# An antibody Fv against a bacterial nucleotidyltransferase

The target is a bacterial nucleotidyltransferase: MIHAGNNMTELTESKLVEITERLVHALHPKQVVLFGSHAWGQPHKDSDADLLVIVEKEGEPGYRLAQQAYRALYGVRYPCDVIVHTAEEVERAKQVKTSLLRRIVEQGRVLYG

The starting Fv, numbered sequentially along each chain (H: heavy, L: light, target residues unprefixed): VH: QVQLVQSGAEVKKPGSSVKVSCKASGGSISIFGISWVRQAPGQGLEWMGWIYLRNGKINYAQKFQGRVIITADESSNTAYMELNSLKSEDTAVYYCAKLVPLNLSDNDNSKIYFMNIWGQGTMVTVSS VL: DIVLTQTPLSLPVSLGDQASISCRSSQSLVDSGGNTHLHWYLQKPGQSPKLLIFKVSNRASGVPDRFSGSGSGTDFTLKISRVEAEDLGVYFCSQSLRGDYITFGAGTKLELK

Predicted starting complex, target first:
Amino acid sequence: MIHAGNNMTELTESKLVEITERLVHALHPKQVVLFGSHAWGQPHKDSDADLLVIVEKEGEPGYRLAQQAYRALYGVRYPCDVIVHTAEEVERAKQVKTSLLRRIVEQGRVLYG
Amino acid sequence: QVQLVQSGAEVKKPGSSVKVSCKASGGSISIFGISWVRQAPGQGLEWMGWIYLRNGKINYAQKFQGRVIITADESSNTAYMELNSLKSEDTAVYYCAKLVPLNLSDNDNSKIYFMNIWGQGTMVTVSS
Amino acid sequence: DIVLTQTPLSLPVSLGDQASISCRSSQSLVDSGGNTHLHWYLQKPGQSPKLLIFKVSNRASGVPDRFSGSGSGTDFTLKISRVEAEDLGVYFCSQSLRGDYITFGAGTKLELK
């Protein structure tokens, strides 16, 4: 039984376009991929939009890239959970068949790239 | 928020060329595409071409191939459309628009291209 | 060449009427990934065109829910449930199936009787 709670904004295609453009502007990524319940499951009231941002190899630490991503999404009227990885990290993770990154790349919905 | 501001109206003689600029703010032209669309007085919309610097692609409508040159300057965040050998039939409002590349694969034919932010338009009048 | 045929070319209405605009494509607009490349734009008098609906049925940001799009393959419809004065103008359907060649329908002018 899913609790419908409040009048929460639905994750529409228009909202996905907004989220994607903000991340692309801020991080200049190679790809943006939607994963989790909105891509391969049944979302519920508390489901975040789960996003992987894949960047080229960069000089900035990963925590700074994550901060930039969350700053770019400030004011978006939908809860987002964002992870940022380099393309090299993603390629390494694809060698491990149980890795989340492999699942995201193989089964996620590509929004950009 | 992305905004597109175009250069001012122009009056041109037949046989000359026009170069219309489209300056972006609130976002980098290196990241999104710029499409060019014109509208003759009292007529519909006619796509001319687009540039998408991120993947290095420039596409022209076949009607304008050879007469139109679309370029972009990343340092000034400005796209340009140049139309050569002007005729009276080229009298129109010329629009630039931000092209949104919702991409589901690397195949360019699978990308979804729509124009979500438009410039204010540039009237080009071709008369003697 | 993909030709888009809009009907009617002129649609006189009274405020509060329901309006329906047809766009027919000479070819299917569905790509190999199942996406349908049909979009709607509204050009109000003296203004630039504005994106109204993308991918058949997805309203752009800020577009009221009285606008709805539907259709499949080659036949598409834009409906306005209750026409308001701000809805007057010319509606264009547009296709982007090949990406390297974008076309527009001739337009439908929504105007007061």
């Amino acid at each position: 039984m899913i609790h419908a709670g409040n009048n929460m904004t639905e994750l529409t295609e228009s909202k996905l376009v907004e989220i994607t453009e903000r991340l692309v502007h801020a991080l200049h990524p190679k790809q943006v991929v939607l994963f989790g319940s909105h891509a391969w499951g049944q979302p519920h009231k508390d489901s975040d939009a789960d996003l992987l941002v894949i960047v080229e190899k960069e000089g900035e630490p990963g925590y700074r890239l994550a901060q930039q991503a969350y700053r770019a999404l400030y004011g978006v009227r939908y809860p987002c959970d964002v992870i940022v990885h380099t393309a090299e990290e993603v390629e390494r993770a694809k060698q491990v068949k149980t890795s989340l990154l492999r699942r995201i790349v193989e089964q996620g919905r590509v929004l950009y790239g | 928020q992305v905004q597109l501001v175009q250069s001012g109206a122009e009056v041109k003689k037949p046989g000359s060329s026009v170069k219309v600029s489209c300056k972006a703010s609130g976002g980098s032209i290196s990241i999104f595409g710029i499409s060019w669309v014109r509208q003759a007085p009292g007529q519909g919309l006619e796509w001319m071409g687009w540039i998408y610097l991120r993947n290095g692609k420039i596409n022209y409508a076949q009607k304008f191939q050879g007469r139109v040159i679309i370029t972009a300057d990343e340092s000034s965040n400005t796209a340009y459309m140049e139309l050569n050998s002007l005729k009276s039939e080229d009298t129109a409002v010329y629009y630039c628009a931000k092209l949104v590349p919702l991409n589901l694969s690397d195949n360019d034919n699978s990308k979804i291209y729509f124009m979500n932010i438009w410039g204010q338009g540039t009237m080009v009048t071709v008369s003697s | 060449d993909i030709v888009l045929t809009q009907t009617p070319l002129s649609l006189p209405v009274s405020l509060g009427d329901q309006a329906s605009i047809s766009c027919r494509s000479s070819q299917s607009l569905v790509d190999s990934g199942g996406n349908t490349h049909l979009h709607w734009y509204l050009q109000k008098p003296g203004q630039s065109p504005k994106l109204l609906i993308f991918k058949v049925s997805n309203r752009a940001s800020g577009v009221p829910d009285r606008f709805s799009g539907s259709g499949s393959g080659t036949d598409f419809t834009l409906k306005i449930s209750r026409v308001e004065a701000e809805d007057l103008g010319v509606y264009f359907c547009s296709q982007s199936l090949r990406g390297d060649y974008i076309t527009f329908g001739a337009g439908t002018k929504l105007e007061l009787k």

Every structure and binding outcome here comes from prediction, and none has been measured.

## CDR-H3 and its neighbours

Q: Do H:K98R and L:R59L make the binder stick better to the target?

A: No, predicted binding is worse. H:Lys98 in CDR-H3 forms a salt bridge with Glu21 on a target helix, while L:Arg59 only grazes Ser14. Arginine keeps the charge but has a different reach and shape. This candidate cannot be placed confidently on the target, so the cause stays open and we keep the starting design.

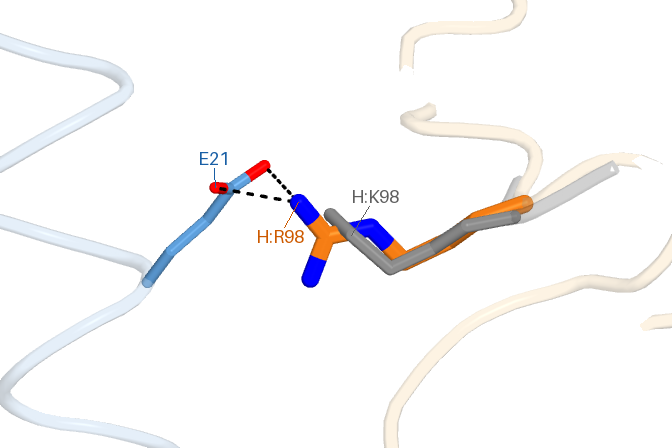
H:K98R beside Glu21, with the old side chain gray, the new one orange and target residues blue. Here and below, any dashes link polar atoms that lie close in one sampled model; only those that persist from model to model count as bonds in the text.

Q: How would binding shift if the binder took on H:P101I and H:D108P?

A: It would probably strengthen greatly. H:Ile101 only brushes Tyr112, as the proline did, but H:Pro108 rests against Val110, where the aspartate had no lasting contact. Between them, H:Leu102 gains Tyr112, H:Asn103 packs against Leu111, and the H:Leu104 backbone hydrogen-bonds to Arg109. Moving a proline may shape CDR-H3 to fit this target strand, though neither replacement is tested alone. Both are carried forward.

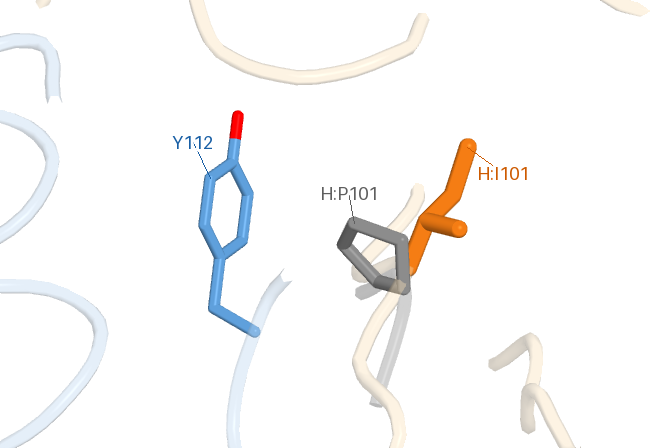
H:P101I beside target Tyr112.

Q: What is the expected outcome of H:I31T with H:L102F, relative to the best design so far?

A: Binding is likely much impaired. In CDR-H1, the smaller, more polar H:Thr31 keeps Val24 and His28 but loses His25. H:Phe102 keeps Val17 and trades Tyr112 for Thr20 and Leu111, while neighbouring H:Asn103 loses its hydrogen bond to the Gly113 backbone. The ring may nudge the loop out of place.

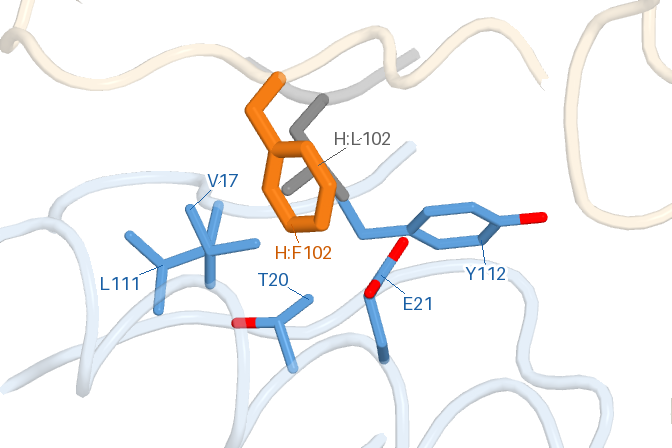
H:L102F among target Val17, Thr20, Leu111 and Tyr112.

Q: Can we order H:I31F with H:L102F without worrying about losing binding?

A: No, binding likely drops sharply. H:Ile31 lies against Val24, His25 and His28, and H:Leu102 spans Val17 and Tyr112. Two aromatic rings may be too bulky for sites that suit branched aliphatic side chains, but there is no reliable model of the complex to confirm it.

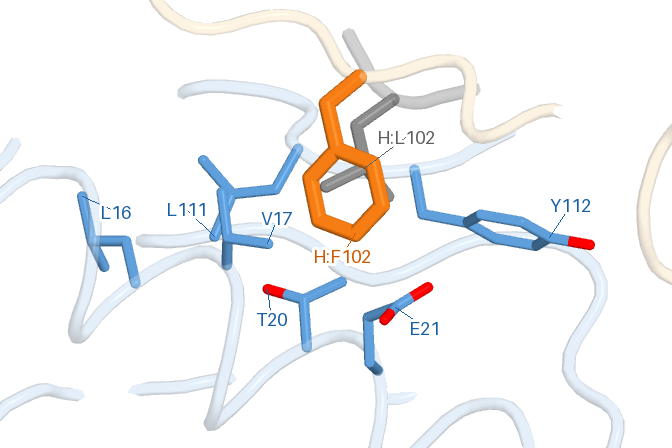
H:L102F with target Leu16, Val17, Thr20, Glu21, Leu111 and Tyr112.

Q: Does pairing H:L102T with L:A60W tighten the hold on the target?

A: No, predicted binding is far worse. H:Thr102 gives up leucine's packing against Val17 and Tyr112 for a hydrogen bond to the Leu111 backbone. L:Trp60 covers Ser14 and Val17, where alanine only skimmed Ser14, yet the L:Arg59 backbone loses its bond to Ser14 and H:Val100 leaves Glu21. The new contacts apparently fail to repay those losses.

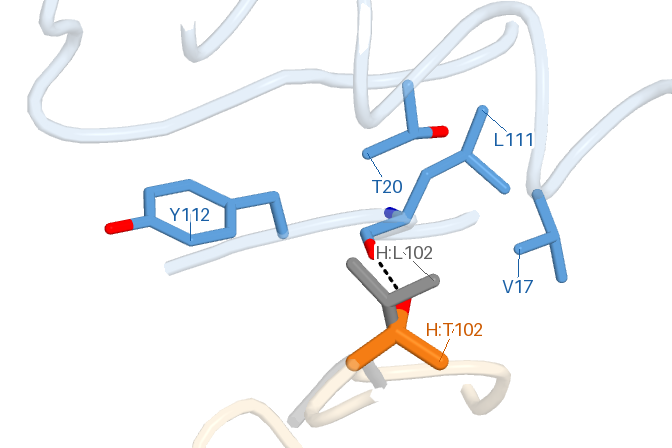
H:L102T near target Val17, Leu111 and Tyr112.

Q: Which way would binding move with H:L104Y and L:A60T?

A: It would likely weaken greatly. H:Leu104 touches Val17 while its backbone bonds to Arg109 and Val110, so a larger side chain could disturb both helix and strand contacts. L:Ala60 hardly reaches Ser14. The candidate's position on the target is too uncertain to assign the loss to either replacement.

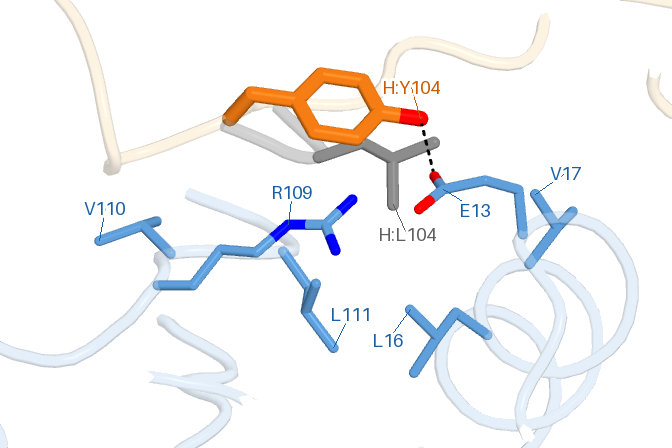
H:L104Y amid target Glu13, Val17, Arg109, Val110 and Leu111.

Q: What should we expect from H:Y52L with H:V100R?

A: Binding is likely far weaker than in the best design so far. H:Tyr52 makes only glancing contact with Tyr112, and H:Val100 sits against Glu21. Arginine could in principle pair with that glutamate, but it needs more room and adds a positive charge near H:Lys98. No dependable bound structure emerges, so this remains conjecture.

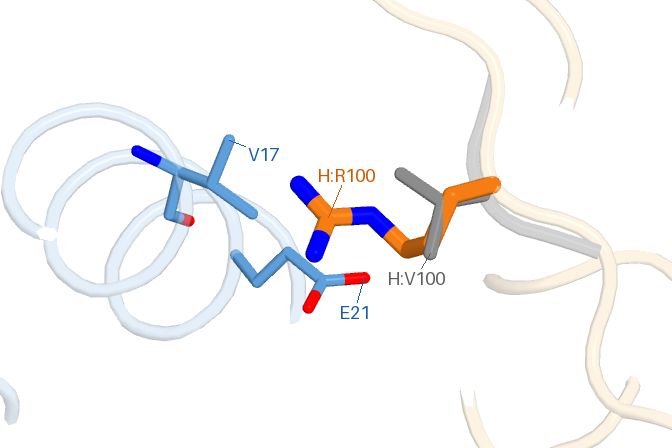
H:V100R near target Val17 and Glu21, with the variant laid onto the earlier design's pose.

## The rim around Tyr112 and Arg109

Q: Is it safe for binding to order H:F32H with H:R54K?

A: Yes, predicted binding improves. In CDR-H2, H:Arg54 bonded to Tyr112 and the backbones of His28 and Pro29; lysine bonds to the backbones of Pro29 and Lys30 and leans on Tyr112. Its amine plausibly suits these carbonyls. H:His32 loses phenylalanine's faint touch on His25. The H:Gly26 and H:Ile31 backbones gain bonds to His25 and Tyr112 respectively, although H:Asn103 loses contacts. The credit cannot be divided, and both replacements go forward.

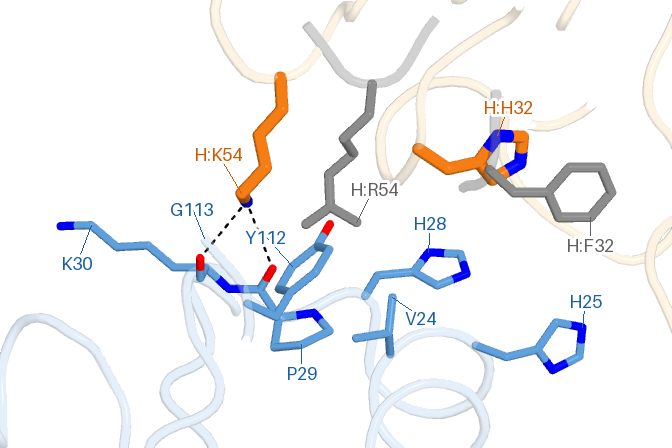
H:R54K and H:F32H with target His25, His28, Pro29, Lys30 and Tyr112.

Q: Would H:D106W and L:F54Y help the binder stick?

A: No, modelled binding is much worse. H:Trp106 lies against Arg109 but cannot keep aspartate's salt bridge to it. Framework residue L:Phe54 packs against Ser14 and Val17, whereas tyrosine makes no stable contact, and the L:Arg59 backbone lets go of Ser14. The added hydroxyl may fit poorly against this helix.

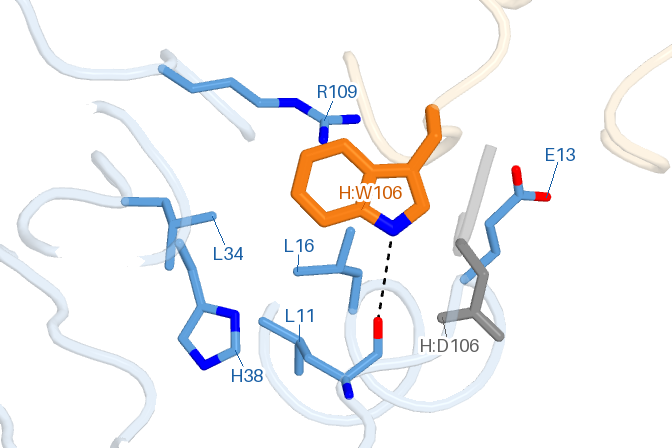
H:D106W near target Glu13, His38 and Arg109, with the old binder laid onto the new pose.

Q: How would binding respond to H:H32F and H:D106R?

A: It would probably strengthen. H:Arg106 gives up the salt bridge with Arg109 to lie along Gln107 and hydrogen-bond to its backbone, a job suited to a long donor side chain. Neither residue at heavy position 32 holds a steady contact, though H:Ile31 next door regains His25, so an indirect effect is possible. This becomes the best design so far, with H:Arg106 and the original H:Phe32.

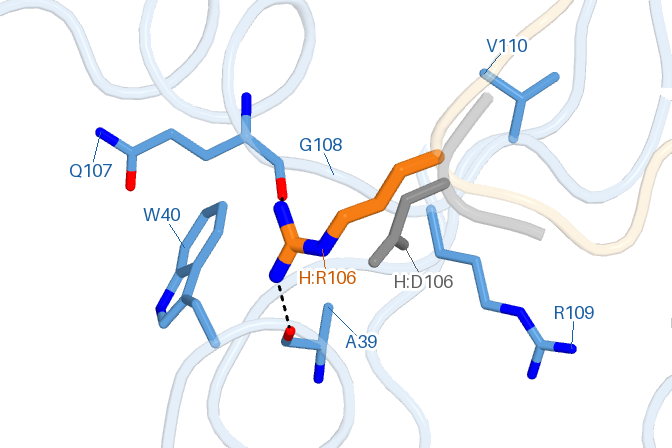
H:D106R near target Gln107, Gly108 and Arg109, with the old binder laid onto the new pose.

## The target's strand edge and helix face

Q: How are H:Y52T and H:S105P expected to compare with the best design so far?

A: Binding is likely severely impaired. H:Ser105 pairs backbone to backbone with Val110. Proline, which has no amide hydrogen, instead rests on Arg109, and the H:Leu104 backbone loses its bonds to Arg109 and Val110. Broken strand pairing is a plausible cause, although H:Thr52 also gives up a light touch on Tyr112.

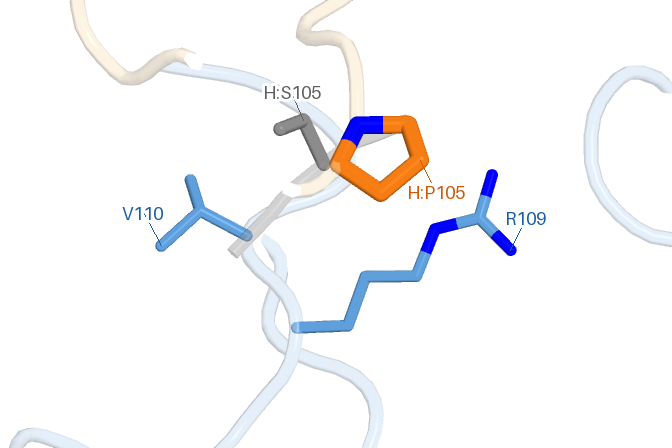
H:S105P beside target Arg109 and Val110.

Q: Can we take on H:G26R and L:N58G without sacrificing binding?

A: No, binding likely drops. H:Arg26 simply keeps the backbone bond that glycine made to His25. In CDR-L2, L:Asn58 packs against Glu13, while glycine only grazes Ser14. That missing side chain may account for the decline, though contacts also shift elsewhere, with H:Ile31 losing His25.

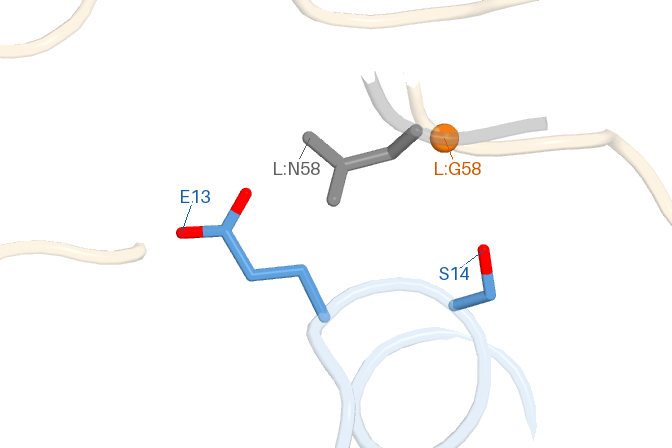
L:N58G beside target Glu13 and Ser14.

Q: Does the binder grip better with H:L102F and L:F54Y?

A: No, computed binding is worse. H:Phe102 retains Val17 and Tyr112 this time and adds Thr20 and Glu21, but H:Val100 loses Glu21 and H:Asn103 loses Val110. L:Tyr54 keeps Ser14 and Val17 while leaving Glu13. Each replacement has already appeared in a weaker candidate, which suggests that neither site rewards extra size.

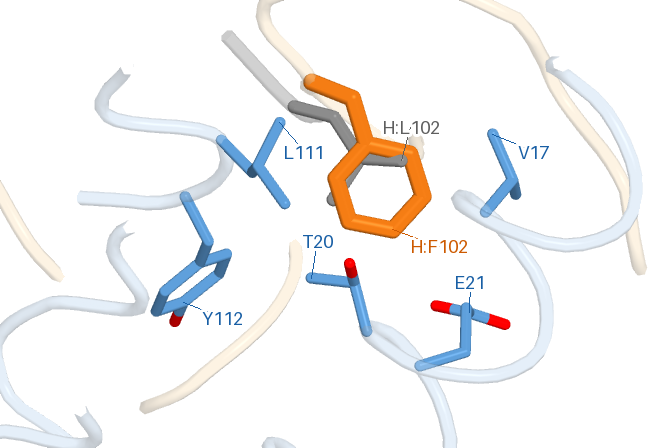
H:L102F with target Val17, Thr20, Glu21 and Tyr112.

Q: What would happen to binding with H:L104W and L:R59H?

A: It would likely weaken a great deal. H:Trp104 bonds to Glu13 and spreads over Leu16, Val17, Thr20, Arg109 and Leu111, but of leucine's backbone bonds to Arg109, Val110 and Leu111, only the last survives. L:His59 loses the backbone bond to Ser14, and H:Asn116 loses its bond to Glu21. Broader packing seems a poor exchange for these hydrogen bonds.

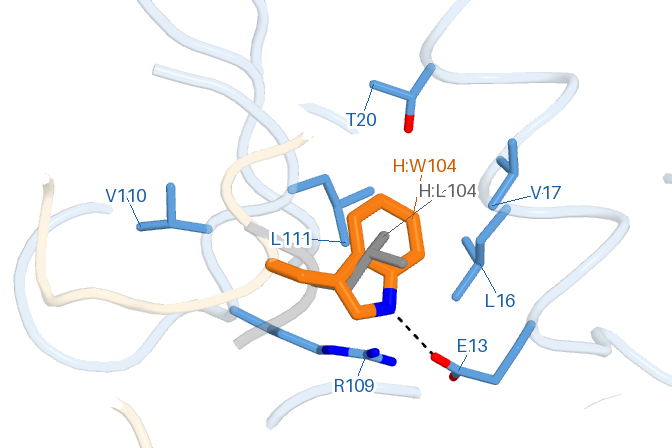
H:L104W among target Glu13, Leu16, Val17, Thr20, Arg109 and Leu111.

Q: What is the forecast for H:V100Q with H:S105T?

A: Binding is likely far below that of the best design so far. H:Gln100 keeps valine's contact with Glu21 and adds a hydrogen bond, and H:Thr105 preserves the backbone pairing with Val110. However, H:Asn103 slips off Tyr112 and H:Leu104 loses its backbone bond with Leu111. These modest changes do not fully explain so large a fall.

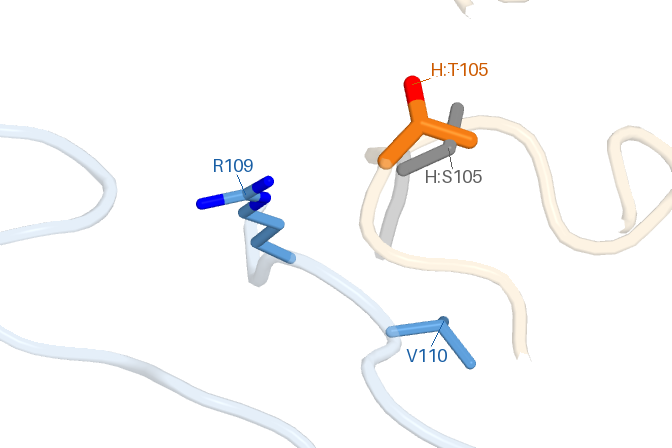
H:S105T beside target Arg109 and Val110.

Q: Could we order H:K98G with H:N103D and count on keeping binding?

A: No, binding likely falls steeply. Glycine cannot make lysine's salt bridge with Glu21. H:Asn103 packs against Val110 and Tyr112 and hydrogen-bonds to the Gly113 backbone, and aspartate swaps its donor group for a negative charge. Either change could hurt, but the candidate settles into no trustworthy pose that would tell us which.

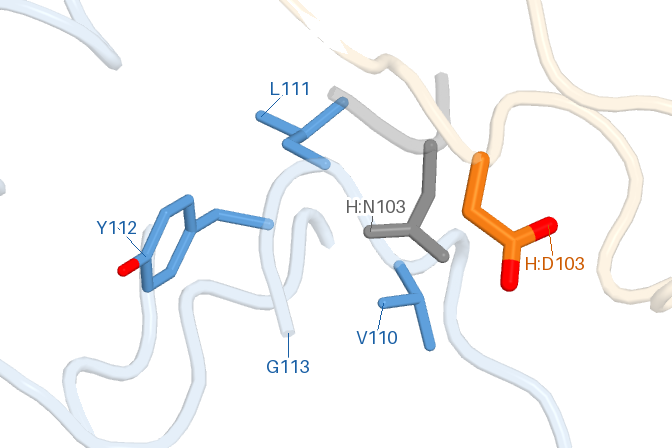
H:N103D with target Val110, Leu111, Tyr112 and Gly113.

Q: Do H:S105N and L:N58R make for a tighter binder?

A: No, predicted binding is far worse. L:Arg58 keeps the packing against Glu13 and adds a salt bridge. H:Asn105, however, loses serine's backbone pairing with Val110 and merely brushes Arg109, while H:Asn103 comes away from Val110 and Tyr112. The loosened strand contact probably outweighs the new charge pair.

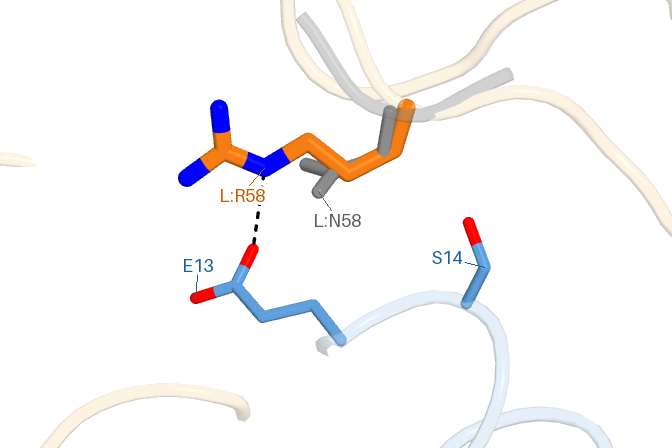
L:N58R beside target Glu13 and Ser14.

## The whole interface

The best design overall carries H:R54K, H:P101I, H:D106R and H:D108P. It is predicted to bind far better than the start, with a confidently modelled interface.

Its sequence: VH: QVQLVQSGAEVKKPGSSVKVSCKASGGSISIFGISWVRQAPGQGLEWMGWIYLKNGKINYAQKFQGRVIITADESSNTAYMELNSLKSEDTAVYYCAKLVILNLSRNPNSKIYFMNIWGQGTMVTVSS VL: DIVLTQTPLSLPVSLGDQASISCRSSQSLVDSGGNTHLHWYLQKPGQSPKLLIFKVSNRASGVPDRFSGSGSGTDFTLKISRVEAEDLGVYFCSQSLRGDYITFGAGTKLELK

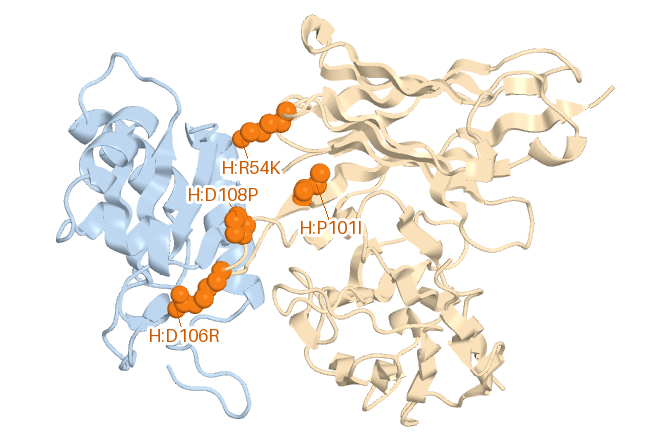
The final complex, with the target pale blue, the binder pale orange and side chains that differ from the start as orange spheres.

The predictions favor a CDR-H3 whose backbone, from H:Asn103 through H:Leu104 to H:Ser105, pairs with the target strand at Val110 and Leu111. They prefer that loop with isoleucine at heavy position 101 and proline at 108, and with H:Arg106 reaching the Gln107 backbone.

Along the helix, they favor moderately sized hydrophobic side chains: H:Leu102 between Val17 and Tyr112, H:Ile31 against Val24, His25 and His28, H:Val100 against Glu21, and L:Phe54 across Glu13, Ser14 and Val17. The acidic residues take positive or polar partners, H:Lys98 and H:Asn116 for Glu21 and L:Lys55 for Glu13, while H:Lys54 donates hydrogen bonds to Tyr112 and the Pro29 backbone.

Because the replacements come in pairs, preferences at single positions are inferences. With that caution, the predictions argue against aromatic rings at heavy positions 102 and 104, threonine at 102, tyrosine at light position 54, and replacing H:Lys98, H:Val100 or H:Ser105. Above all, they disfavor gaining side-chain contacts at the expense of backbone pairing with the strand.